# Reading an antibody interface on a crp-type HTH protein

One helical glutamate of the target faces opposite charges at once: an antibody arginine pairs with it, while an antibody glutamate sits close by. The target is an HTH crp-type domain-containing protein from Pseudomonas sp. FW305-BF6, and the binder is an Fv. All structures and binding effects here are computed, with no experimental measurement.

Target: METRVLTMLRQLATAYGTETKKGVTITIPFTHQELAYVIGSSRVSVSYVMNDLCEKGIIEKQKGRYTILRSS

Starting Fv: VH: EVQLVESGGGLVQPKGSLKLSCAASGFTFSDFSMNWVRQAPGKGLEWVARIKRKSVNYATYYADSVKDRFTISRDDSQSMLYLQMNNLKTEDTAMYYCVRERLLSSPASASEQREYWGQGTLVTVSA VL: DIQMTQSTSSLSASLGDRVTISCRASQDVNYILNWYQQKPDGTVKVLIYYAKELASGVPSRFSGSGSGTDYSLTISNLEQEDIATYFCQQRDDYPWTFGGGTKLEIK

Backbone model:
Amino acid sequence: METRVLTMLRQLATAYGTETKKGVTITIPFTHQELAYVIGSSRVSVSYVMNDLCEKGIIEKQKGRYTILRSS
Amino acid sequence: EVQLVESGGGLVQPKGSLKLSCAASGFTFSDFSMNWVRQAPGKGLEWVARIKRKSVNYATYYADSVKDRFTISRDDSQSMLYLQMNNLKTEDTAMYYCVRERLLSSPASASEQREYWGQGTLVTVSA
Amino acid sequence: DIQMTQSTSSLSASLGDRVTISCRASQDVNYILNWYQQKPDGTVKVLIYYAKELASGVPSRFSGSGSGTDYSLTISNLEQEDIATYFCQQRDDYPWTFGGGTKLEIK
């Protein structure tokens, strides 16, 4: 589940990403429901995975945009 | 036993400065992200600032109302959280709470997986 | 900013009652919503994480529910110690905003 979510986020970053000091910011907004449709999972499961990725420091949400953070 | 003890509150004039401290004990401070939350007299709770833990690079975030006037910082070697408050306004009058976030990475004890709040320190900004 | 609205500012109920406190967000907060209890002496503690995960040490008579923009805290079998003000907070996007609070009193 986490792997599928990360794969989709990396694809969005390739298509719509902008390099920043922190990492790659996905420049379009998207909902967890939209991700769930694409991945074939429930919205609740996607929301928990997205929050877990934020807490692990793999991604960050700010002002409606997600950034895939650079490793430190 | 987890303890968070805020200090440094007091009476200050508008445009003045004040530095709040939060002394932490009973846990490995560097493993935890920390927050300041405030409550104006008779009002609700307002999130002020966040500083992330060491393993996620100490990133900081601020409420728009305090951005560029307040600076959150930490000293992991002394287990201290700080809030430097500059250019104070009367609307900054509040009880300021130190808040420790939960730790979700494994392994973590039940105590480490719980959020803790201090008792607060009062800041009064009055002419 | 995401506004959190608790439409009921004050609520009165009897011991043993079941009460529900509502919280509405101005946009979808994706279950990333906590509930807090503030006792009359000012002491604050977390009750619920992620809309419905009960915090350690919190009695099972507390439960959370909801999705999207609409969330609720339910207290069953109300006890004297439940006299407090209850706040929701979203952590989906910065700033991490609180609702205005609901003060619970027991008749």

Numbering is sequential along each chain. Antibody residues carry HC (heavy chain) or LC (light chain); unlabelled residues, such as that glutamate, E55, are the target's. Each step mutates the incumbent, the best design so far, which stays unless a replacement is announced.

## Step 1: LC D28S+Y50F+D92E

LC D28 and LC D92 form salt bridges with R43 and K61, while LC Y50 lies against Y48 and hydrogen-bonds to N51. Introduced into the incumbent, these mutations produce a large predicted loss in binding. No reliable pose emerges. Removing a charge, removing a hydroxyl or lengthening an acid could each be responsible.

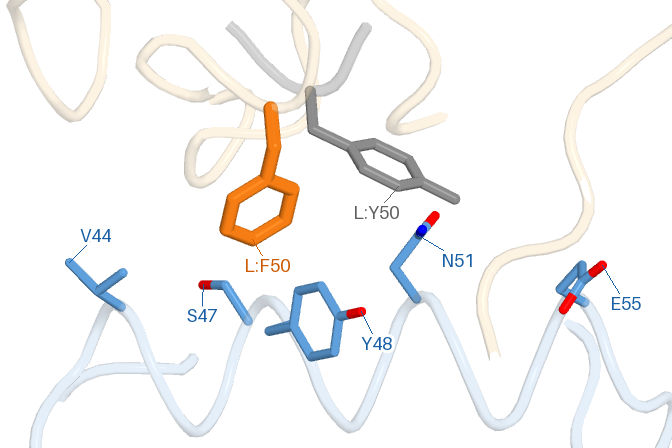
LC Y50F near V44, S47, Y48, N51 and E55, with the old side chain gray, the new one orange and target residues blue. Here and below, any dashes link polar atoms that lie close in one sampled model; a bond that most other predictions lack is treated as absent in the text.

## Step 2: LC D28G+D93R

LC D28 pairs with R43; LC D93, in CDR-L3, rests against K61 and K63 and hydrogen-bonds to the backbone of K63 and G64. The mutations severely compromise predicted affinity. The complex is uncertain, but an arginine among lysines plausibly adds repulsion just as a salt bridge disappears.

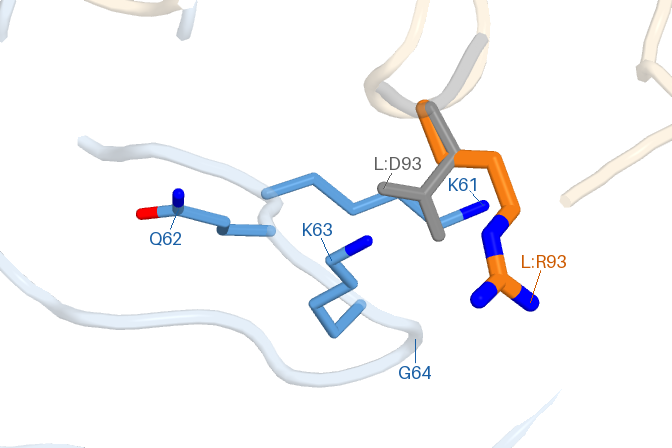
LC D93R, laid onto the earlier pose, beside K61, Q62, K63 and G64.

## Step 3: LC I32Q+D93W

LC I32 contacts helical N51, and LC D93 holds the K63–G64 loop. Modelled engagement of the target wanes sharply. The placement is unresolved; tryptophan lacks the carboxylate that likely suits this loop, though the glutamine may also contribute.

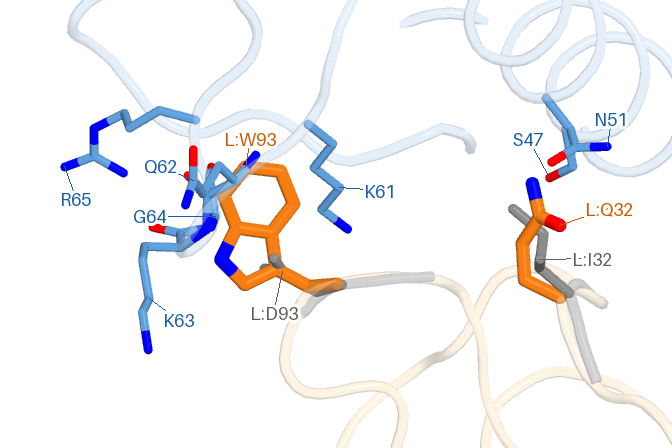
LC I32Q+D93W, laid onto the earlier pose, with N51 and K61 through R65.

## Step 4: LC Y50R+D92H+P95V

LC Y50 meets Y48 and N51, LC D92 pairs with K61, and LC P95 has no lasting contact. Here predicted binding worsens greatly. With no trustworthy structure, the lost acid and the lost proline restraint on CDR-L3 are only candidate causes.

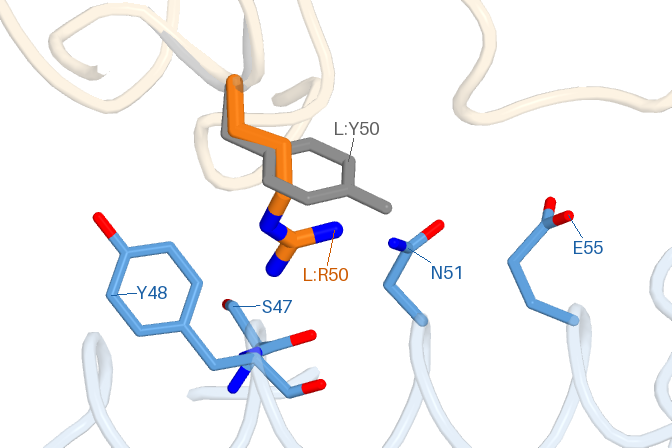
LC Y50R, laid onto the earlier pose, near S47, Y48, N51 and E55.

## Step 5: LC D93L+Y94I

LC D93 bonds to the target backbone, while LC Y94 just grazes K61. Predicted affinity goes down steeply. The model settles on no pose. Leucine approximates aspartate's shape but cannot accept hydrogen bonds, which may be the cost.

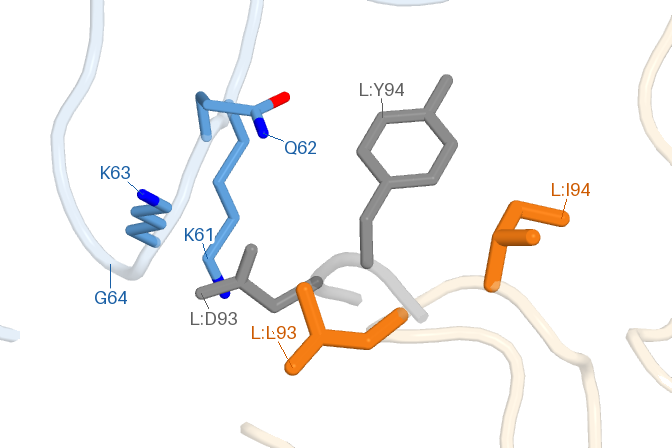
LC D93L+Y94I beside K61, Q62, K63 and G64.

## Step 6: HC V56I, LC N30F

HC V56, in CDR-H2, lies against K56 and G57; LC N30 touches and hydrogen-bonds to H32. Together the mutations produce a large predicted loss in binding. Both add bulk at existing contacts, so crowding is conceivable, but the geometry is too uncertain to show it.

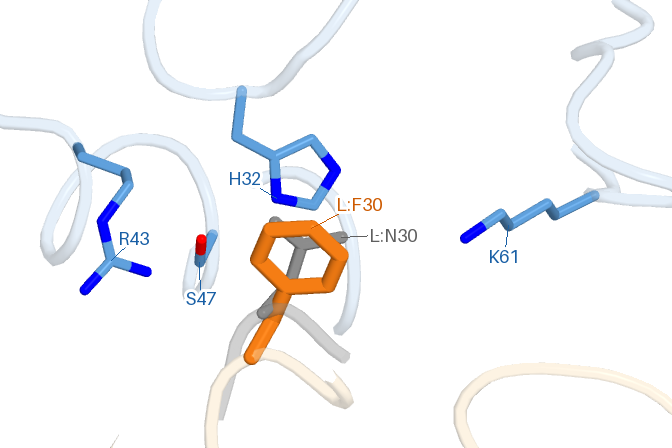
LC N30F near H32, R43, S47 and K61.

## Step 7: HC K52I, LC I32V

HC K52 makes no persistent contact, and LC I32 leans on N51. The pair badly compromises predicted affinity. No dependable complex results, and the earlier contacts hardly explain so large an effect.

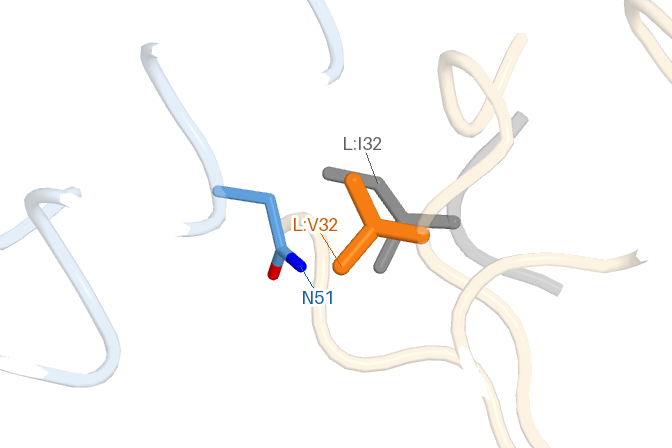
LC I32V beside N51.

## Step 8: HC V56G+N57R, LC Y31F

HC V56 touches K56 and G57, HC N57 hydrogen-bonds to S72, and LC Y31 covers V44. Computed engagement wanes drastically. The pose is undetermined; glycine may loosen CDR-H2, and arginine may not reproduce asparagine's bond.

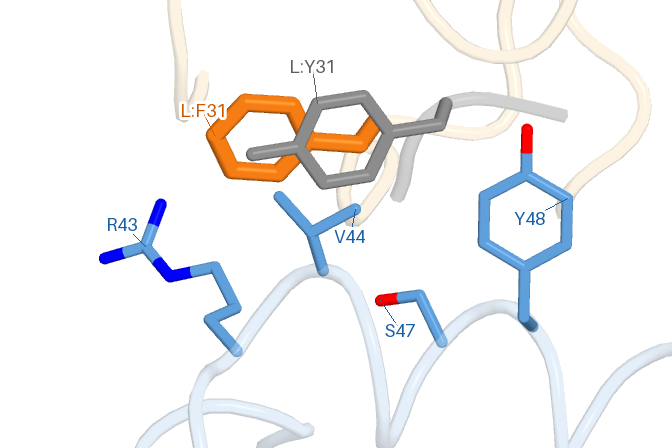
LC Y31F near R43, V44, S47 and Y48.

## Step 9: HC K52M+V56A+S111D

Of these positions, only HC V56 holds a steady contact, with K56 and G57. Predicted binding improves, and this variant becomes the incumbent.

HC M52 brushes C54, E55 and G57, HC A56 grazes its former partners, and HC D111 makes no lasting contact. CDR-H3 joins in: HC L104 settles against E55 and HC S105 hydrogen-bonds to D52. Meanwhile HC R50 and HC R53 lose their bonds to E55, and LC Y50 trades N51 for the Y48 backbone. The gain probably reflects this resettling, with no single mutation isolated.

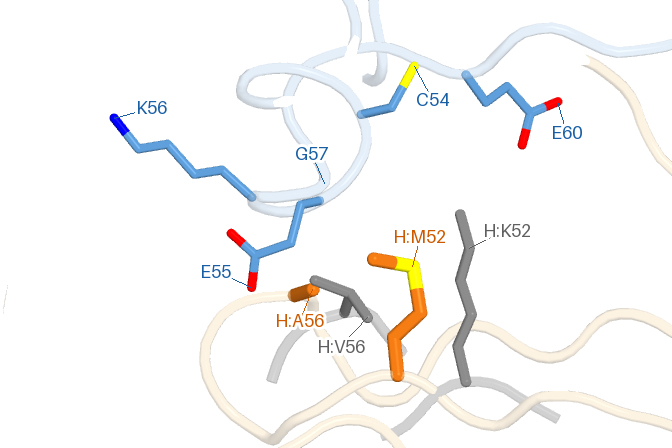
HC K52M+V56A near C54, E55, K56, G57 and E60.

## Step 10: HC L104V, LC D28H

HC L104 rests on E55, and LC D28 pairs with R43. Predicted affinity goes far down. No convincing pose remains. Valine shortens the reach toward the helix and histidine removes the negative charge; either could matter.

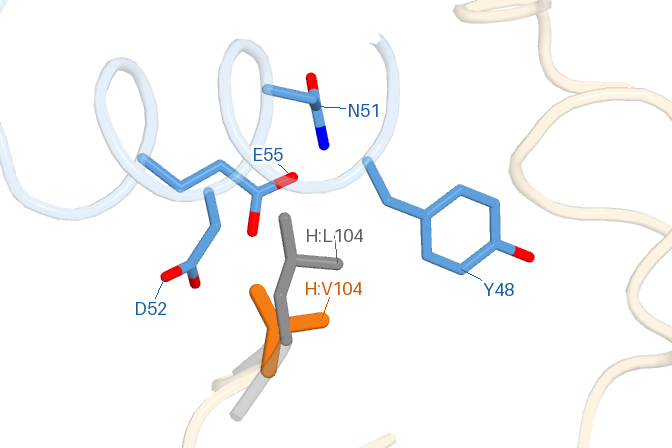
HC L104V near Y48, N51, D52 and E55.

## Step 11: HC L103V+L104V, LC I32W

HC L103 skims E55, HC L104 presses on it, and LC I32 meets N51. In the incumbent, these mutations produce a large modelled loss in binding. The arrangement is unclear, but shorter leucine replacements and a bulky indole may fit the helix poorly.

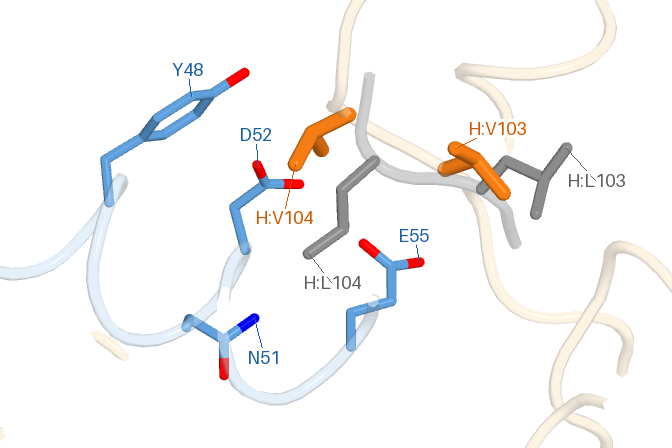
HC L103V+L104V near Y48, N51, D52 and E55.

## Step 12: LC N30W+I32V

LC N30 lies against H32, and LC I32 against N51. The mutations greatly compromise predicted affinity. Again no pose is credible. Both an aromatic at LC 30 and valine at LC 32 have accompanied earlier losses, so the blame cannot be divided.

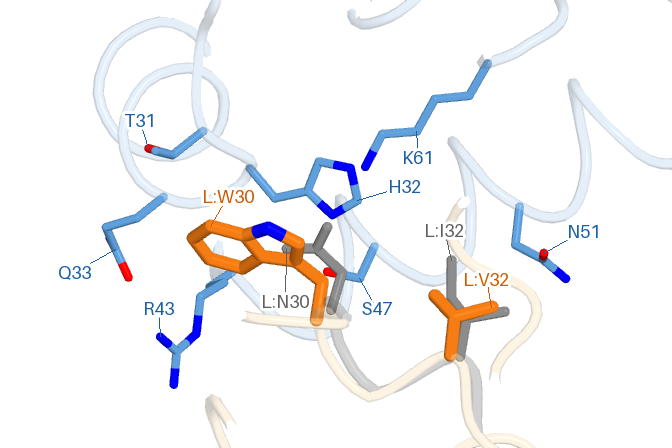
LC N30W+I32V near H32, R43, S47, N51 and K61.

## Step 13: LC Y50T+K52R

LC Y50, in CDR-L2, now touches S47 and Y48 and hydrogen-bonds to the backbone of V44, S47 and Y48; LC K52 has no stable partner. Modelled engagement intensifies, and the variant takes over as incumbent.

LC T50 still touches Y48 and bonds to it through its own backbone, while LC R52 grazes V44 and Y48. A smaller side chain may let the loop sit closer, although the arginine could share the credit.

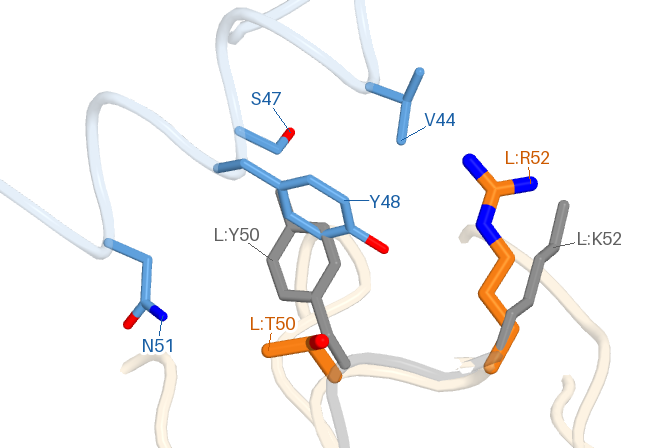
LC Y50T+K52R near V44, S47, Y48 and N51.

## Step 14: HC L104I, LC D28S+R52M

HC L104 spans N51, D52 and E55, LC D28 pairs with R43, and LC R52 brushes V44 and Y48. Predicted binding worsens substantially.

The pose shifts. HC I104 loses N51, LC S28 has no steady partner, and LC T50 loses its bond to Y48. LC M52 does settle on V44, apparently too little compensation.

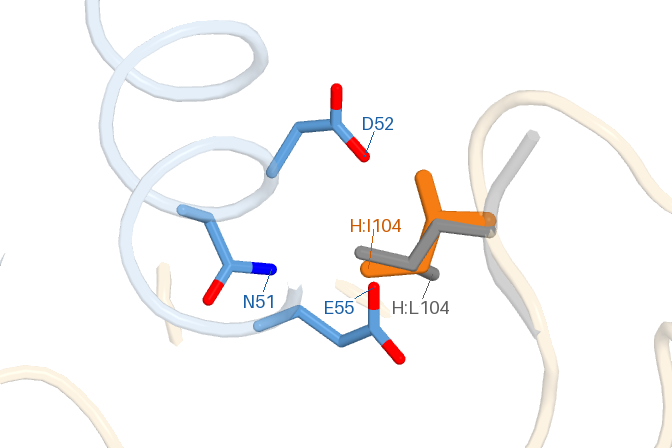
HC L104I beside N51, D52 and E55.

## Step 15: HC D31S+E101T

Neither HC D31, in CDR-H1, nor HC E101, in CDR-H3, steadily touches the target, though the latter began near E55. Predicted affinity goes up greatly, giving a new incumbent.

The replacements make no lasting contacts either. Instead LC I32 reaches Y48, LC D93 bonds to the Q62 backbone, and LC Y94 pairs backbone to backbone with K61, while some CDR-L3 packing is lost. Less negative charge facing D52 and E55 may help, but neither mutation is tested alone.

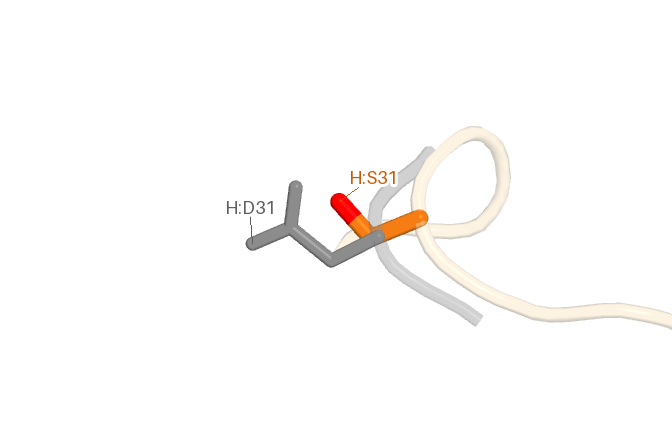
HC D31S, with no target residue close enough to draw.

## Step 16: LC D28R+D93T

LC D28 pairs with R43, while LC D93 touches K61 and K63 and bonds to the backbone from Q62 to G64. Introduced together, the mutations produce a large predicted loss in binding.

LC R28 only skims T31, and neighbouring CDR-L1 contacts with R43, V44 and Y48 vanish. LC T93 still bonds to the target backbone, and HC R50 regains E55. Charge reversal beside R43 is a likely cause, though the other lost acid may count too.

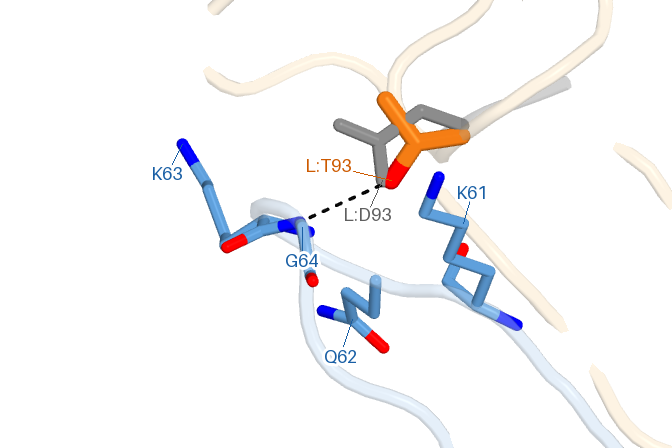
LC D93T beside K61, Q62, K63 and G64.

## Step 17: LC T50I+R91K

LC T50 touches and bonds to Y48, while LC R91 grazes N51. The mutations compromise predicted affinity.

LC I50 keeps the packing without the backbone bond, and LC K91 brushes E55. LC I32 leaves Y48, and HC M52 and HC R53 release E55, despite gains that include an HC R50 salt bridge there. The larger isoleucine may disturb the loop's seating.

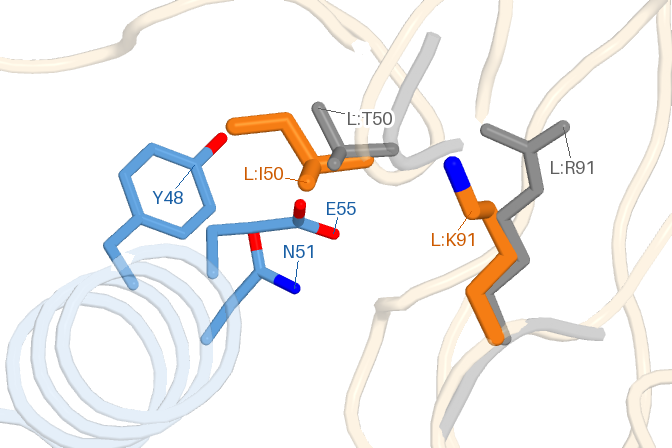
LC T50I+R91K near Y48, N51 and E55.

## Step 18: HC L104P, LC D92S

HC L104 lies across N51 and E55, and LC D92 pairs with K61. Computed engagement wanes steeply.

HC P104 touches E55 and K56 instead, and HC M52 and HC R53 lose E55. LC S92 hardly reaches K61, whose salt bridge passes to LC D93. Proline may reshape CDR-H3, compounding the lost charge.

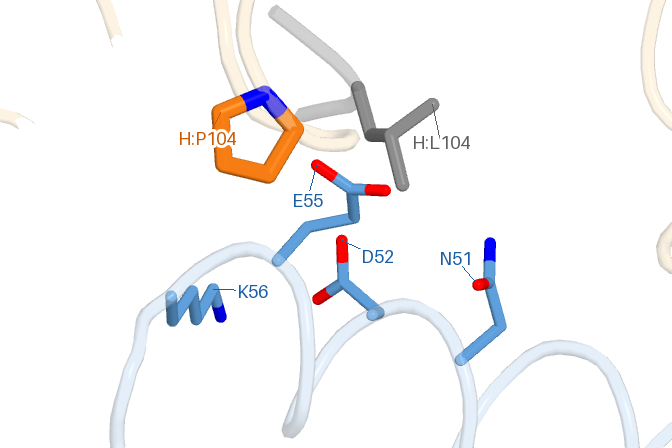
HC L104P near N51, D52, E55 and K56.

## What the target wants

The best design comes from step 15 and carries HC D31S+K52M+V56A+E101T+S111D and LC Y50T+K52R. Its interface is confidently modelled, and its predicted binding far exceeds that of the start.

Final Fv: VH: EVQLVESGGGLVQPKGSLKLSCAASGFTFSSFSMNWVRQAPGKGLEWVARIMRKSANYATYYADSVKDRFTISRDDSQSMLYLQMNNLKTEDTAMYYCVRTRLLSSPASADEQREYWGQGTLVTVSA VL: DIQMTQSTSSLSASLGDRVTISCRASQDVNYILNWYQQKPDGTVKVLIYTARELASGVPSRFSGSGSGTDYSLTISNLEQEDIATYFCQQRDDYPWTFGGGTKLEIK

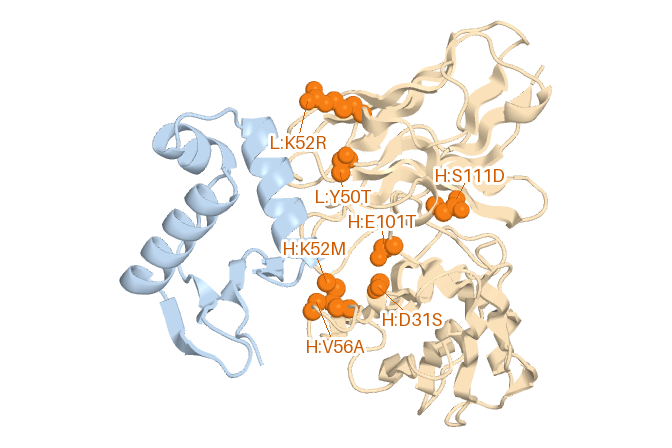
The final complex, with the target pale blue, the binder pale orange and side chains differing from the start as orange spheres.

The predictions favor acids facing the target's basic residues: LC D28 at R43, LC D92 at K61, and LC D1 and HC D64 at K63. LC D93 and LC Y94 hydrogen-bond along the backbone from K61 to G64, while HC Y61 and HC N57 offer polar groups to E60 and S72.

Along the helix, they favor nonpolar packing from HC M52, HC L104, LC Y31 and LC I32, a compact LC T50 at Y48, and polar partners for the acids: HC R53 for E55 and HC S105 for D52. Neutral residues at HC 31 and HC 101 are favored as a pair.

Every mutation arrived with others, so the cautions concern combinations. The predictions disfavor replacing LC D28, LC D92 or LC D93, placing aromatics at LC 30, and reshaping LC I32 or HC L104, even conservatively.